# Reshaping a nanobody against a GIY-YIG nuclease family protein

The target, a GIY-YIG nuclease family protein from Pseudomonadota: MTSETPGPKRTDGWVYVLSNPAWPGYVKVGSSLDARDRLRSYQTSSPFRDYTLECLVQVPDRRGFERSLHTALEGHRVGHTEWFRVHPQDVRNILNDMNKELP

The starting binder, a 118-residue nanobody: QVQLVESGGGLVQPGGSLRLSCVDSRSFIRYSITNWYRQAPGKERELVAALSITGRTYYADSVKGRFTISRDNAKNTVYLQMRDLKPEDTAVYYCNLISPEFDDGGPWGQGTQVTVSS

This is the structural model for those sequences.
């Protein structure tokens, strides 16, 4: 009850792709330990509850995989945000190719 | 980069009306979800109204029927028309934009004070 030792750092998880009908042709890319919980957070803090989970990939290194996907999409990045001007199907194709290349 | 500017606040008696304005000189309002938040002293900021790009509206239960959100794209302005104001409506009111251009935490203005007292 006096102090806590930090637990092991978790690297595995999910990379997710979200869309919103307000912005057709745009996706948001992120990573999480629990993608369904992350989506619920988006919907709870959104007055219109319009976010759609387009893609999920479970990976051993979620932040590394997220960085790789961001790099693959960099030419489409919106400013300095985690949004990208790509259609969900194009991102699904990229994700499928990246997932085939995992060791 | 231009800022959001809220205006239209002031001191008003209970039952009175005010119209708040939120202006964005970069013209992103028409491509953004616009939120109106309020924050009373010692309280957390709360969402009171929102307007989608397609015209869908949201109102918190505490303001339904009394507040109306609207947009004038030509003036790059979103309005919050407040009617039948009550002392519990006293707060600083903020507008905030959400769009891919700003990520989920888009720009905030400085706020405008609304005070409802007799």
């Amino acid at each position: 009850m006096t102090s806590e030792t930090p637990g092991p750092k978790r690297t595995d998880g999910w990379v997710y792709v979200l869309s919103n009908p307000a912005w057709p042709g745009y996706v948001k890319v992120g990573s999480s330990l629990d993608a369904r919980d992350r989506l619920r957070s988006y919907q709870t803090s959104s007055p219109f509850r319009d976010y759609t989970l387009e893609c999920l990939v479970q990976v051993p290194d979620r932040r590394g995989f997220e960085r790789s996907l961001h790099t693959a999409l960099e030419g489409h990045r919106v400013g300095h945000t985690e949004w990208f001007r790509v259609h969900p199907q194009d991102v699904r194709n990229i994700l499928n190719d990246m997932n085939k290349e995992l060791p | 980069q231009v800022q959001l500017v809220e205006s239209g606040g002031g001191l008003v008696q209970p039952g009175g009306s005010l119209r708040l304005s939120c202006v964005d000189s970069r013209s992103f309002i028409r491509y953004s979800i616009t939120n109106w938040y309020r924050q009373a002293p010692g309280k957390e900021r709360e969402l009171v109204a929102a307007l989608s790009i397609t015209g869908r509206t949201y109102y918190a239960d505490s303001v339904k029927g009394r507040f109306t959100i609207s947009r004038d794209n030509a003036k790059n302005t979103v309005y919050l028309q407040m009617r039948d104001l009550k002392p519990e409506d006293t707060a600083v009111y903020y507008c905030n934009l959400i769009s891919p251009e700003f990520d989920d935490g888009g720009p905030w203005g400085q706020g405008t004070q609304v005070t409802v007292s007799s």

The site lay mostly on target loops. The binder's first two recognition loops, CDR1 and CDR2, gathered around target Trp23, Pro47 and Phe48. Its CDR3 set Pro100 against target Trp23, Tyr26 and Trp83, and offered two aspartates to target Lys28.

Numbering runs sequentially along each chain, not by an antibody scheme. All structures and changes in binding were computed, and none was confirmed by measurement. Every substitution was made in the binder, on the best design so far, called the template.

## 1. Glycine in place of Tyr31, glutamate in place of Ile98

With these substitutions, the binder was predicted to engage the target more readily. Gly31 kept the backbone hydrogen bond to target Trp23, which needs no side chain. Ile98 had only grazed that tryptophan, whereas Glu98 lay against it and hydrogen-bonded to target Tyr51. Glutamate can both pack with its stem and bond with its tip, but neither substitution could be credited alone. Both entered the template.

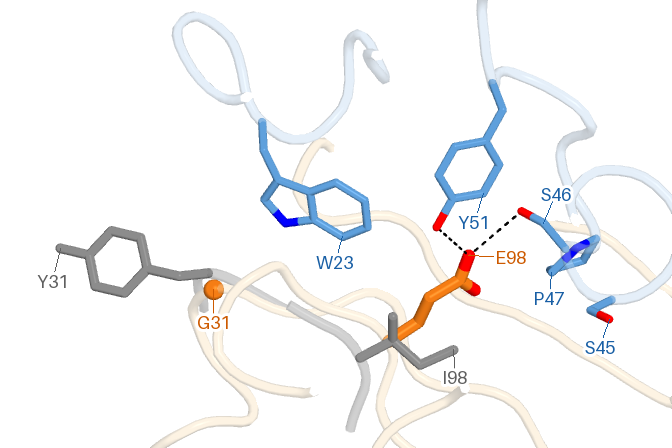
Glutamate in place of Ile98 and glycine in place of Tyr31, with old side chains gray, new ones orange, and target Trp23, Ser46, Pro47 and Tyr51 blue. Here and below, any dashes link polar atoms that lie close in one sampled model; the text counts only contacts that most of the models share.

## 2. Valine in place of Leu51, isoleucine in place of Pro100

This pair made a worse predicted binder and was dropped. Position 51 stayed at the fringe of target Phe48. Ile100 kept proline's aromatic neighbours and backbone hydrogen bond to target Thr81, and also reached target Val78. The contacts did not explain the loss, though giving up proline's rigid ring may have mattered.

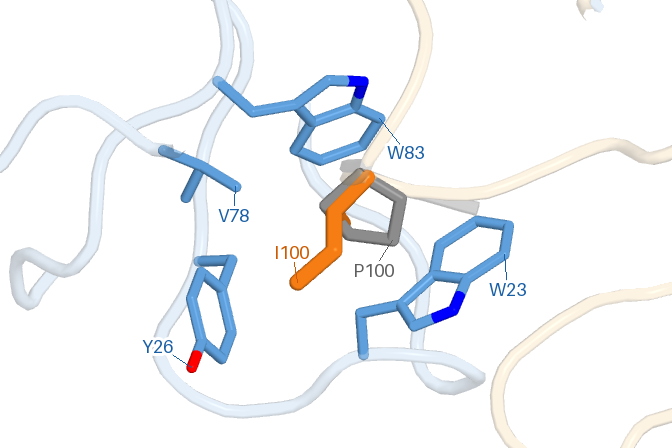
Isoleucine in place of Pro100, beside target Trp23, Tyr26, Val78 and Trp83.

## 3. Threonine in place of Ile53

This mutant was expected to bind more avidly than the template, and replaced it. Isoleucine had rested against target Ala22 and Trp23. Threonine stayed against Ala22 and hydrogen-bonded to its backbone. A similarly branched side chain bearing a hydroxyl probably suited this accessible stretch of main chain.

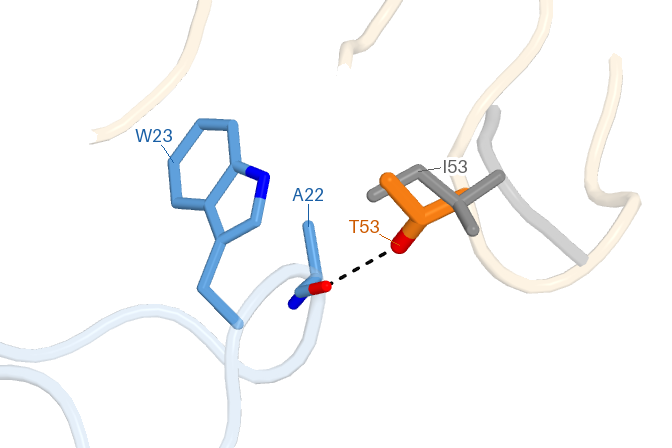
Threonine in place of Ile53, beside target Ala22 and Trp23.

## 4. Asparagine in place of Asp103

Predicted affinity came out about level, and the template kept aspartate. Both residues leaned on target Thr81 and hydrogen-bonded to the backbone of target Glu82. Shape and hydrogen bonding therefore seemed to matter more here than charge.

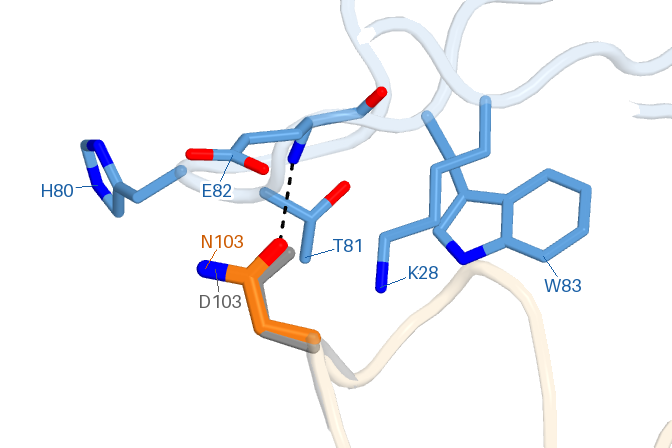
Asparagine in place of Asp103, beside target Lys28, Thr81 and Glu82.

## 5. Tryptophan in place of both Ser52 and Ser99

Compared with the template, this mutant's computed binding was judged far worse, and it was discarded. Ser52 had sat against target Phe48, and Ser99 against target Trp23. The mutant could not be placed reliably on the target. Crowding by the bulky rings was a plausible cause, though either or both could have been responsible.

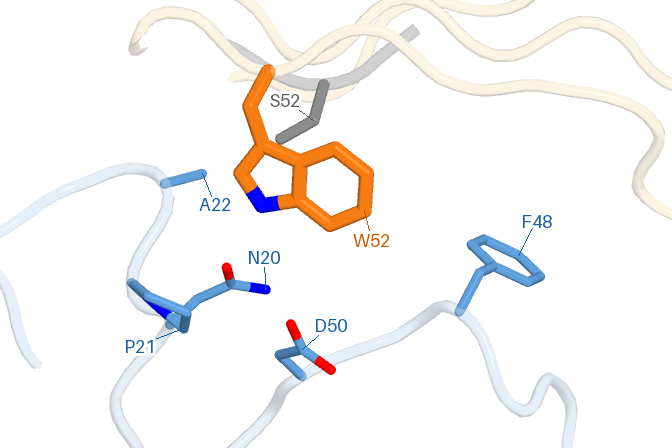
Tryptophan in place of Ser52, with target Pro21, Ala22, Phe48 and Asp50.

## 6. Leucine in place of Pro100

Modelling indicated impaired binding, so proline stayed. Leucine preserved the aromatic contacts and the backbone bond to target Thr81, but lost target Val78, which proline touched in this template. Elsewhere, binder Tyr58 left target Pro47, binder Ser99 left target Trp23, and binder Asp104 lost its salt bridge to target Lys28. Such scattered losses suggested that proline helped seat the binder by restraining CDR3.

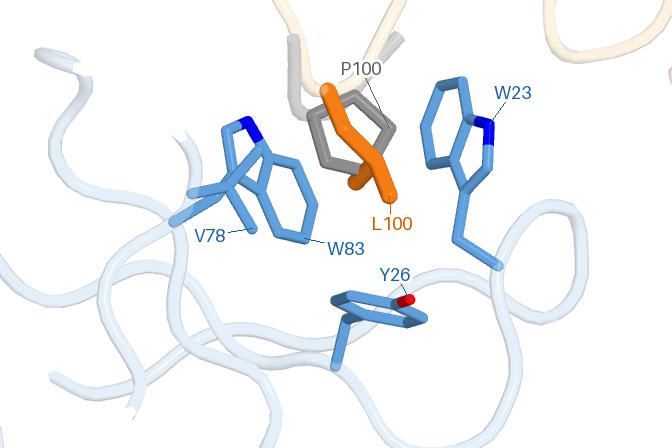
Leucine in place of Pro100, beside target Trp23, Tyr26, Val78 and Trp83.

## 7. Histidine in place of Ala50

Carrying histidine, the binder was predicted to bind far less readily, and alanine was retained. Its methyl group had nestled against target Pro47 and Phe48, while the mutant yielded no dependable bound arrangement. There was probably too little room for a polar ring.

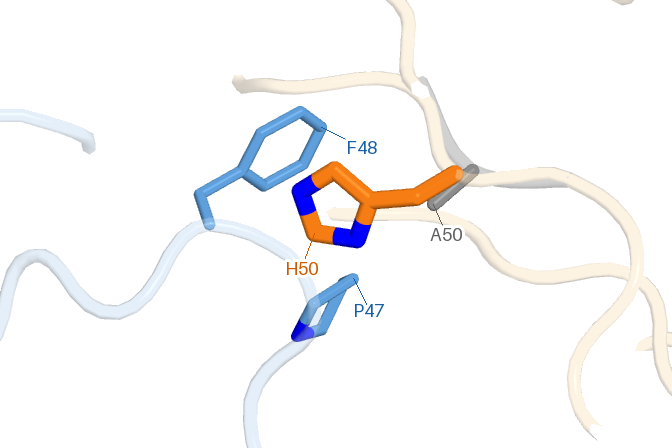
Histidine in place of Ala50, overlaid on the template's pose beside target Pro47 and Phe48.

## 8. Phenylalanine in place of Tyr58

Phenylalanine brought essentially no change in predicted binding and was not adopted. Either ring lay against target Pro47 and Phe48, so the tyrosine hydroxyl appeared to contribute little.

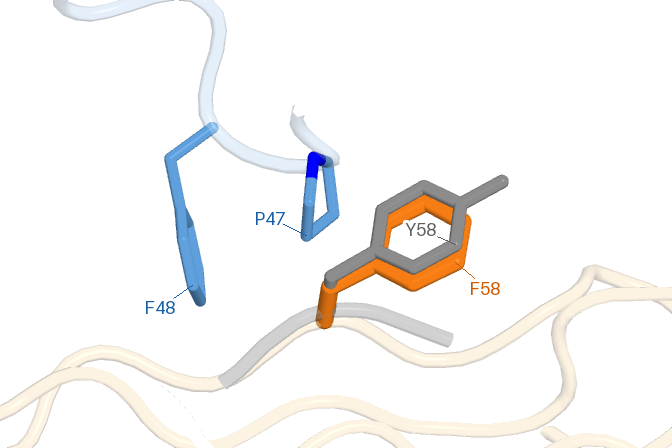
Phenylalanine in place of Tyr58, beside target Pro47 and Phe48.

## 9. Alanine in place of Glu101, serine in place of Asp103

This mutant was expected to bind less avidly than the template and was set aside. Position 101 only skimmed target Val78 and Thr81, before and after. Ser103 gave up aspartate's close contact with target Thr81 and its bond to the target Glu82 backbone, while binder Pro100 lost target Val78. Serine may have been too short, although its effect was not isolated.

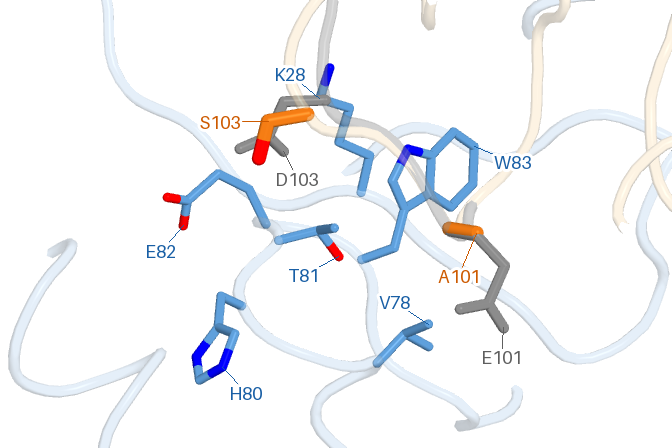
Serine in place of Asp103 and alanine in place of Glu101, with target Lys28, Val78, Thr81 and Glu82.

## 10. Isoleucine in place of Thr53, serine in place of Asp103

Predicted affinity fell sharply, leaving the template unchanged. Ile53 regained contact with target Trp23 but forfeited the bond to the target Ala22 backbone, and Ser103 again lost its hold on target Thr81 and Glu82. Binder Ile33, Asn35 and Pro100 also shed contacts. Removing hydrogen bonds from both CDR2 and CDR3 may have compounded the damage.

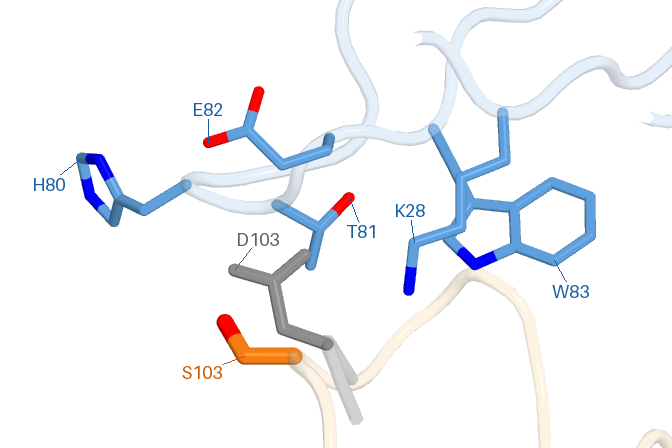
Serine in place of Asp103, with target His80, Thr81 and Glu82.

## 11. Aspartate in place of Glu98

Set against the template, this mutant's computed binding was judged roughly equivalent, and glutamate remained. The shorter acid still met target Trp23 but no longer bonded to target Tyr51, and binder Asn35 slipped off target Pro47. Neither lost contact appeared essential.

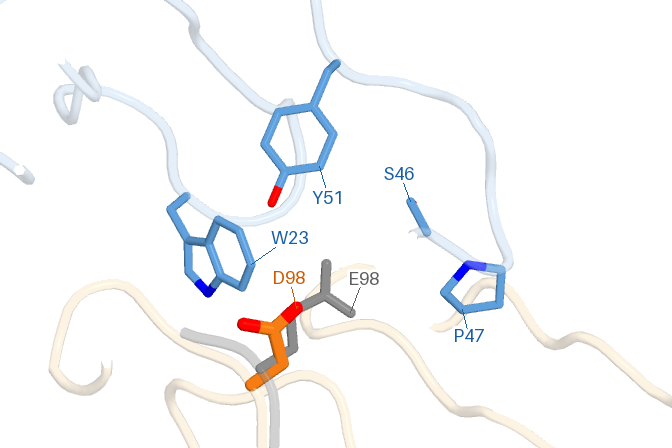
Aspartate in place of Glu98, with target Trp23, Ser46, Pro47 and Tyr51.

## 12. Arginine in place of Gly31

Modelling showed binding largely unaltered, so glycine stayed. The backbone bond to target Trp23 persisted, though binder Asn35 again lost target Pro47. Position 31 seemed to work through its main chain, which would explain its tolerance of such different residues.

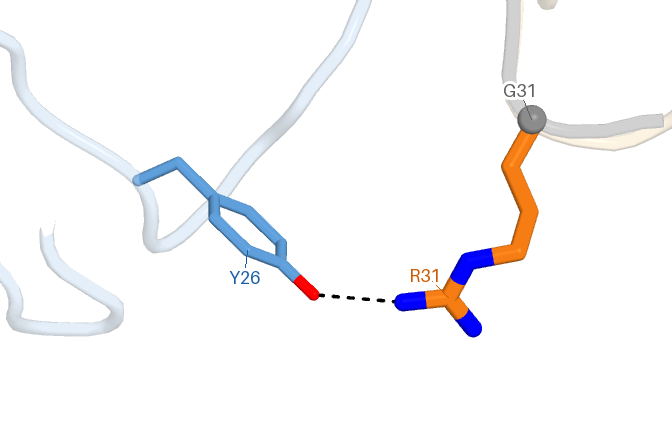
Arginine in place of Gly31, with target Tyr26.

## 13. Lysine in place of Tyr58

With lysine, the binder was predicted to bind more readily, and it became the template. Tyrosine had lain against target Pro47 and Phe48; lysine kept the Phe48 contact and hydrogen-bonded to the Pro47 backbone. Binder Glu98 gained contact with target Ser46 but lost its bond to target Tyr51, and binder Ser99 left target Trp23. Lysine's hydrocarbon stem and donor tip apparently outweighed any repulsion from nearby target Arg49.

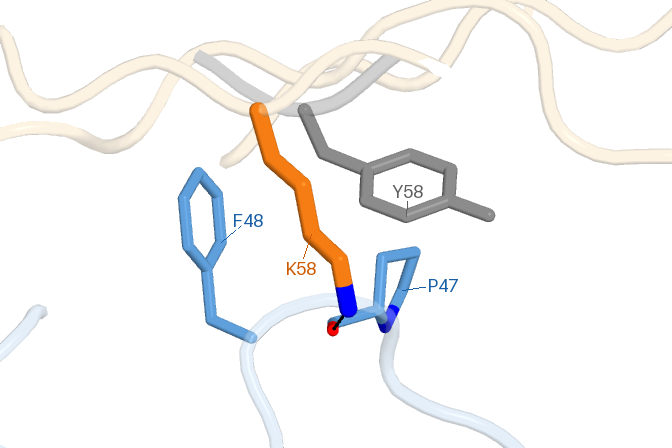
Lysine in place of Tyr58, beside target Pro47 and Phe48.

## 14. Glycine in place of Asn35

Predicted affinity held about steady, and the substitution was not carried forward. Glycine lost asparagine's contact with target Pro47, but binder Ile33 now touched that proline. New hydrogen bonds from binder Glu98 to target Tyr51 and from the binder Asp103 backbone to target Lys28 may also have compensated.

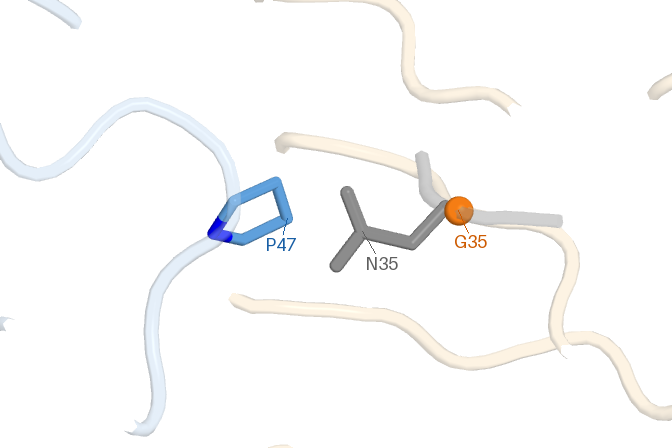
Glycine in place of Asn35, with target Pro47.

## 15. Tyrosine in place of Thr57, alanine in place of Pro100

These substitutions gave a poorer predicted binder and were rejected. Position 57 still only brushed target Phe48. Ala100 kept the aromatic contacts but lost target Val78 and the backbone bond to target Thr81. Binder Asp104 lost its bond to target Tyr42, although the binder Phe102 backbone gained one to target Trp83. Losing proline was the likelier cause, given the earlier leucine mutant.

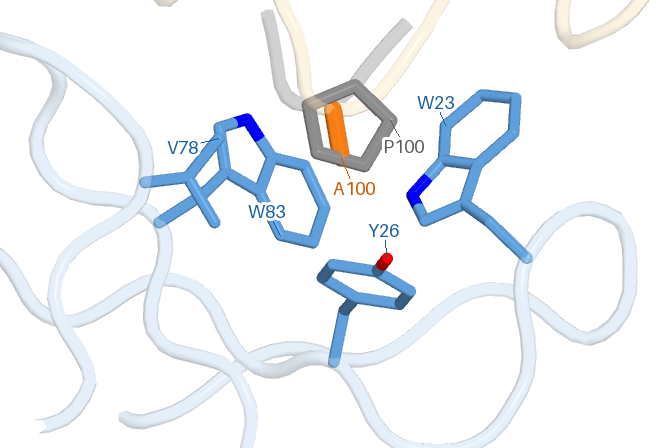
Alanine in place of Pro100, with target Trp23, Tyr26, Val78 and Trp83.

## 16. Valine in place of Ser52

The valine mutant was expected to bind less avidly than the template, which kept serine. Valine held the contact with target Phe48 and added target Ala22, but binder Thr53 no longer packed against that alanine. The branched side chain may have displaced its neighbour.

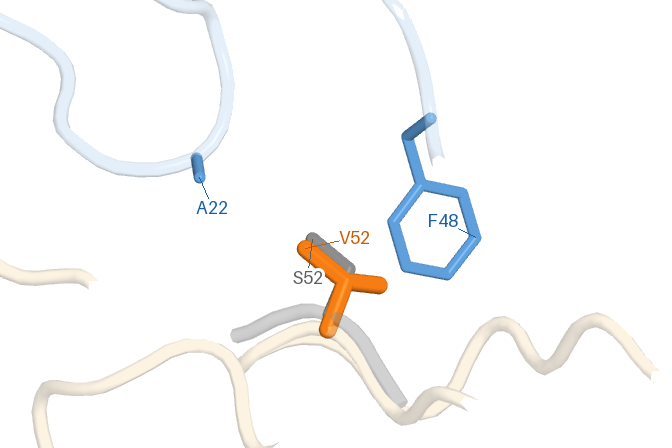
Valine in place of Ser52, beside target Ala22 and Phe48.

## The best design and what the target favored

The best design overall was mutant 13: QVQLVESGGGLVQPGGSLRLSCVDSRSFIRGSITNWYRQAPGKERELVAALSTTGRTKYADSVKGRFTISRDNAKNTVYLQMRDLKPEDTAVYYCNLESPEFDDGGPWGQGTQVTVSS

It carried glycine in place of Tyr31, threonine in place of Ile53, lysine in place of Tyr58 and glutamate in place of Ile98. Its interface was modelled with confidence, and its predicted binding was far better than that of the starting nanobody.

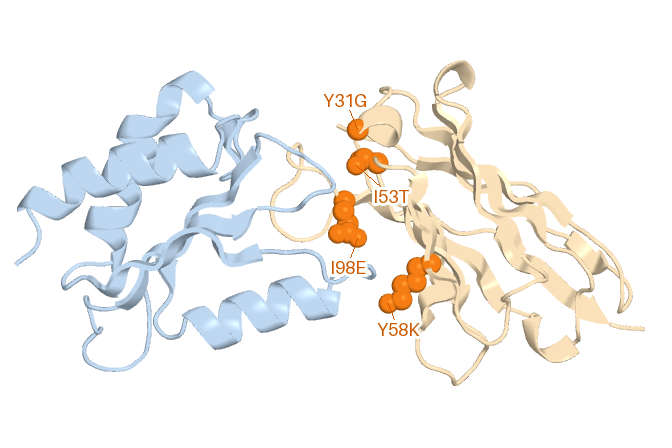
The final complex, with the target pale blue, the binder pale orange, and side chains differing from the start as orange spheres.

Around target Pro47 and Phe48, the predictions favored small binder residues, alanine at 50 and serine at 52. Nearby, they favored side chains that both packed and hydrogen-bonded to target backbone: threonine at 53 and lysine at 58.

In CDR3, they favored proline at 100 against the target's aromatic cluster, and accepted either acid at 98 and aspartate or asparagine at 103. Binder positions 31 and 35 tolerated the changes tried. Binder Ile33 and Leu47 supplied nonpolar packing, while salt bridges joined binder Arg56 to target Asp50 and binder Asp104 to target Lys28 and Arg38, though these positions were never varied.

The predictions argued against adding bulk at binder positions 50 or 52, against replacing Pro100 and, less certainly, against shortening 103 to serine.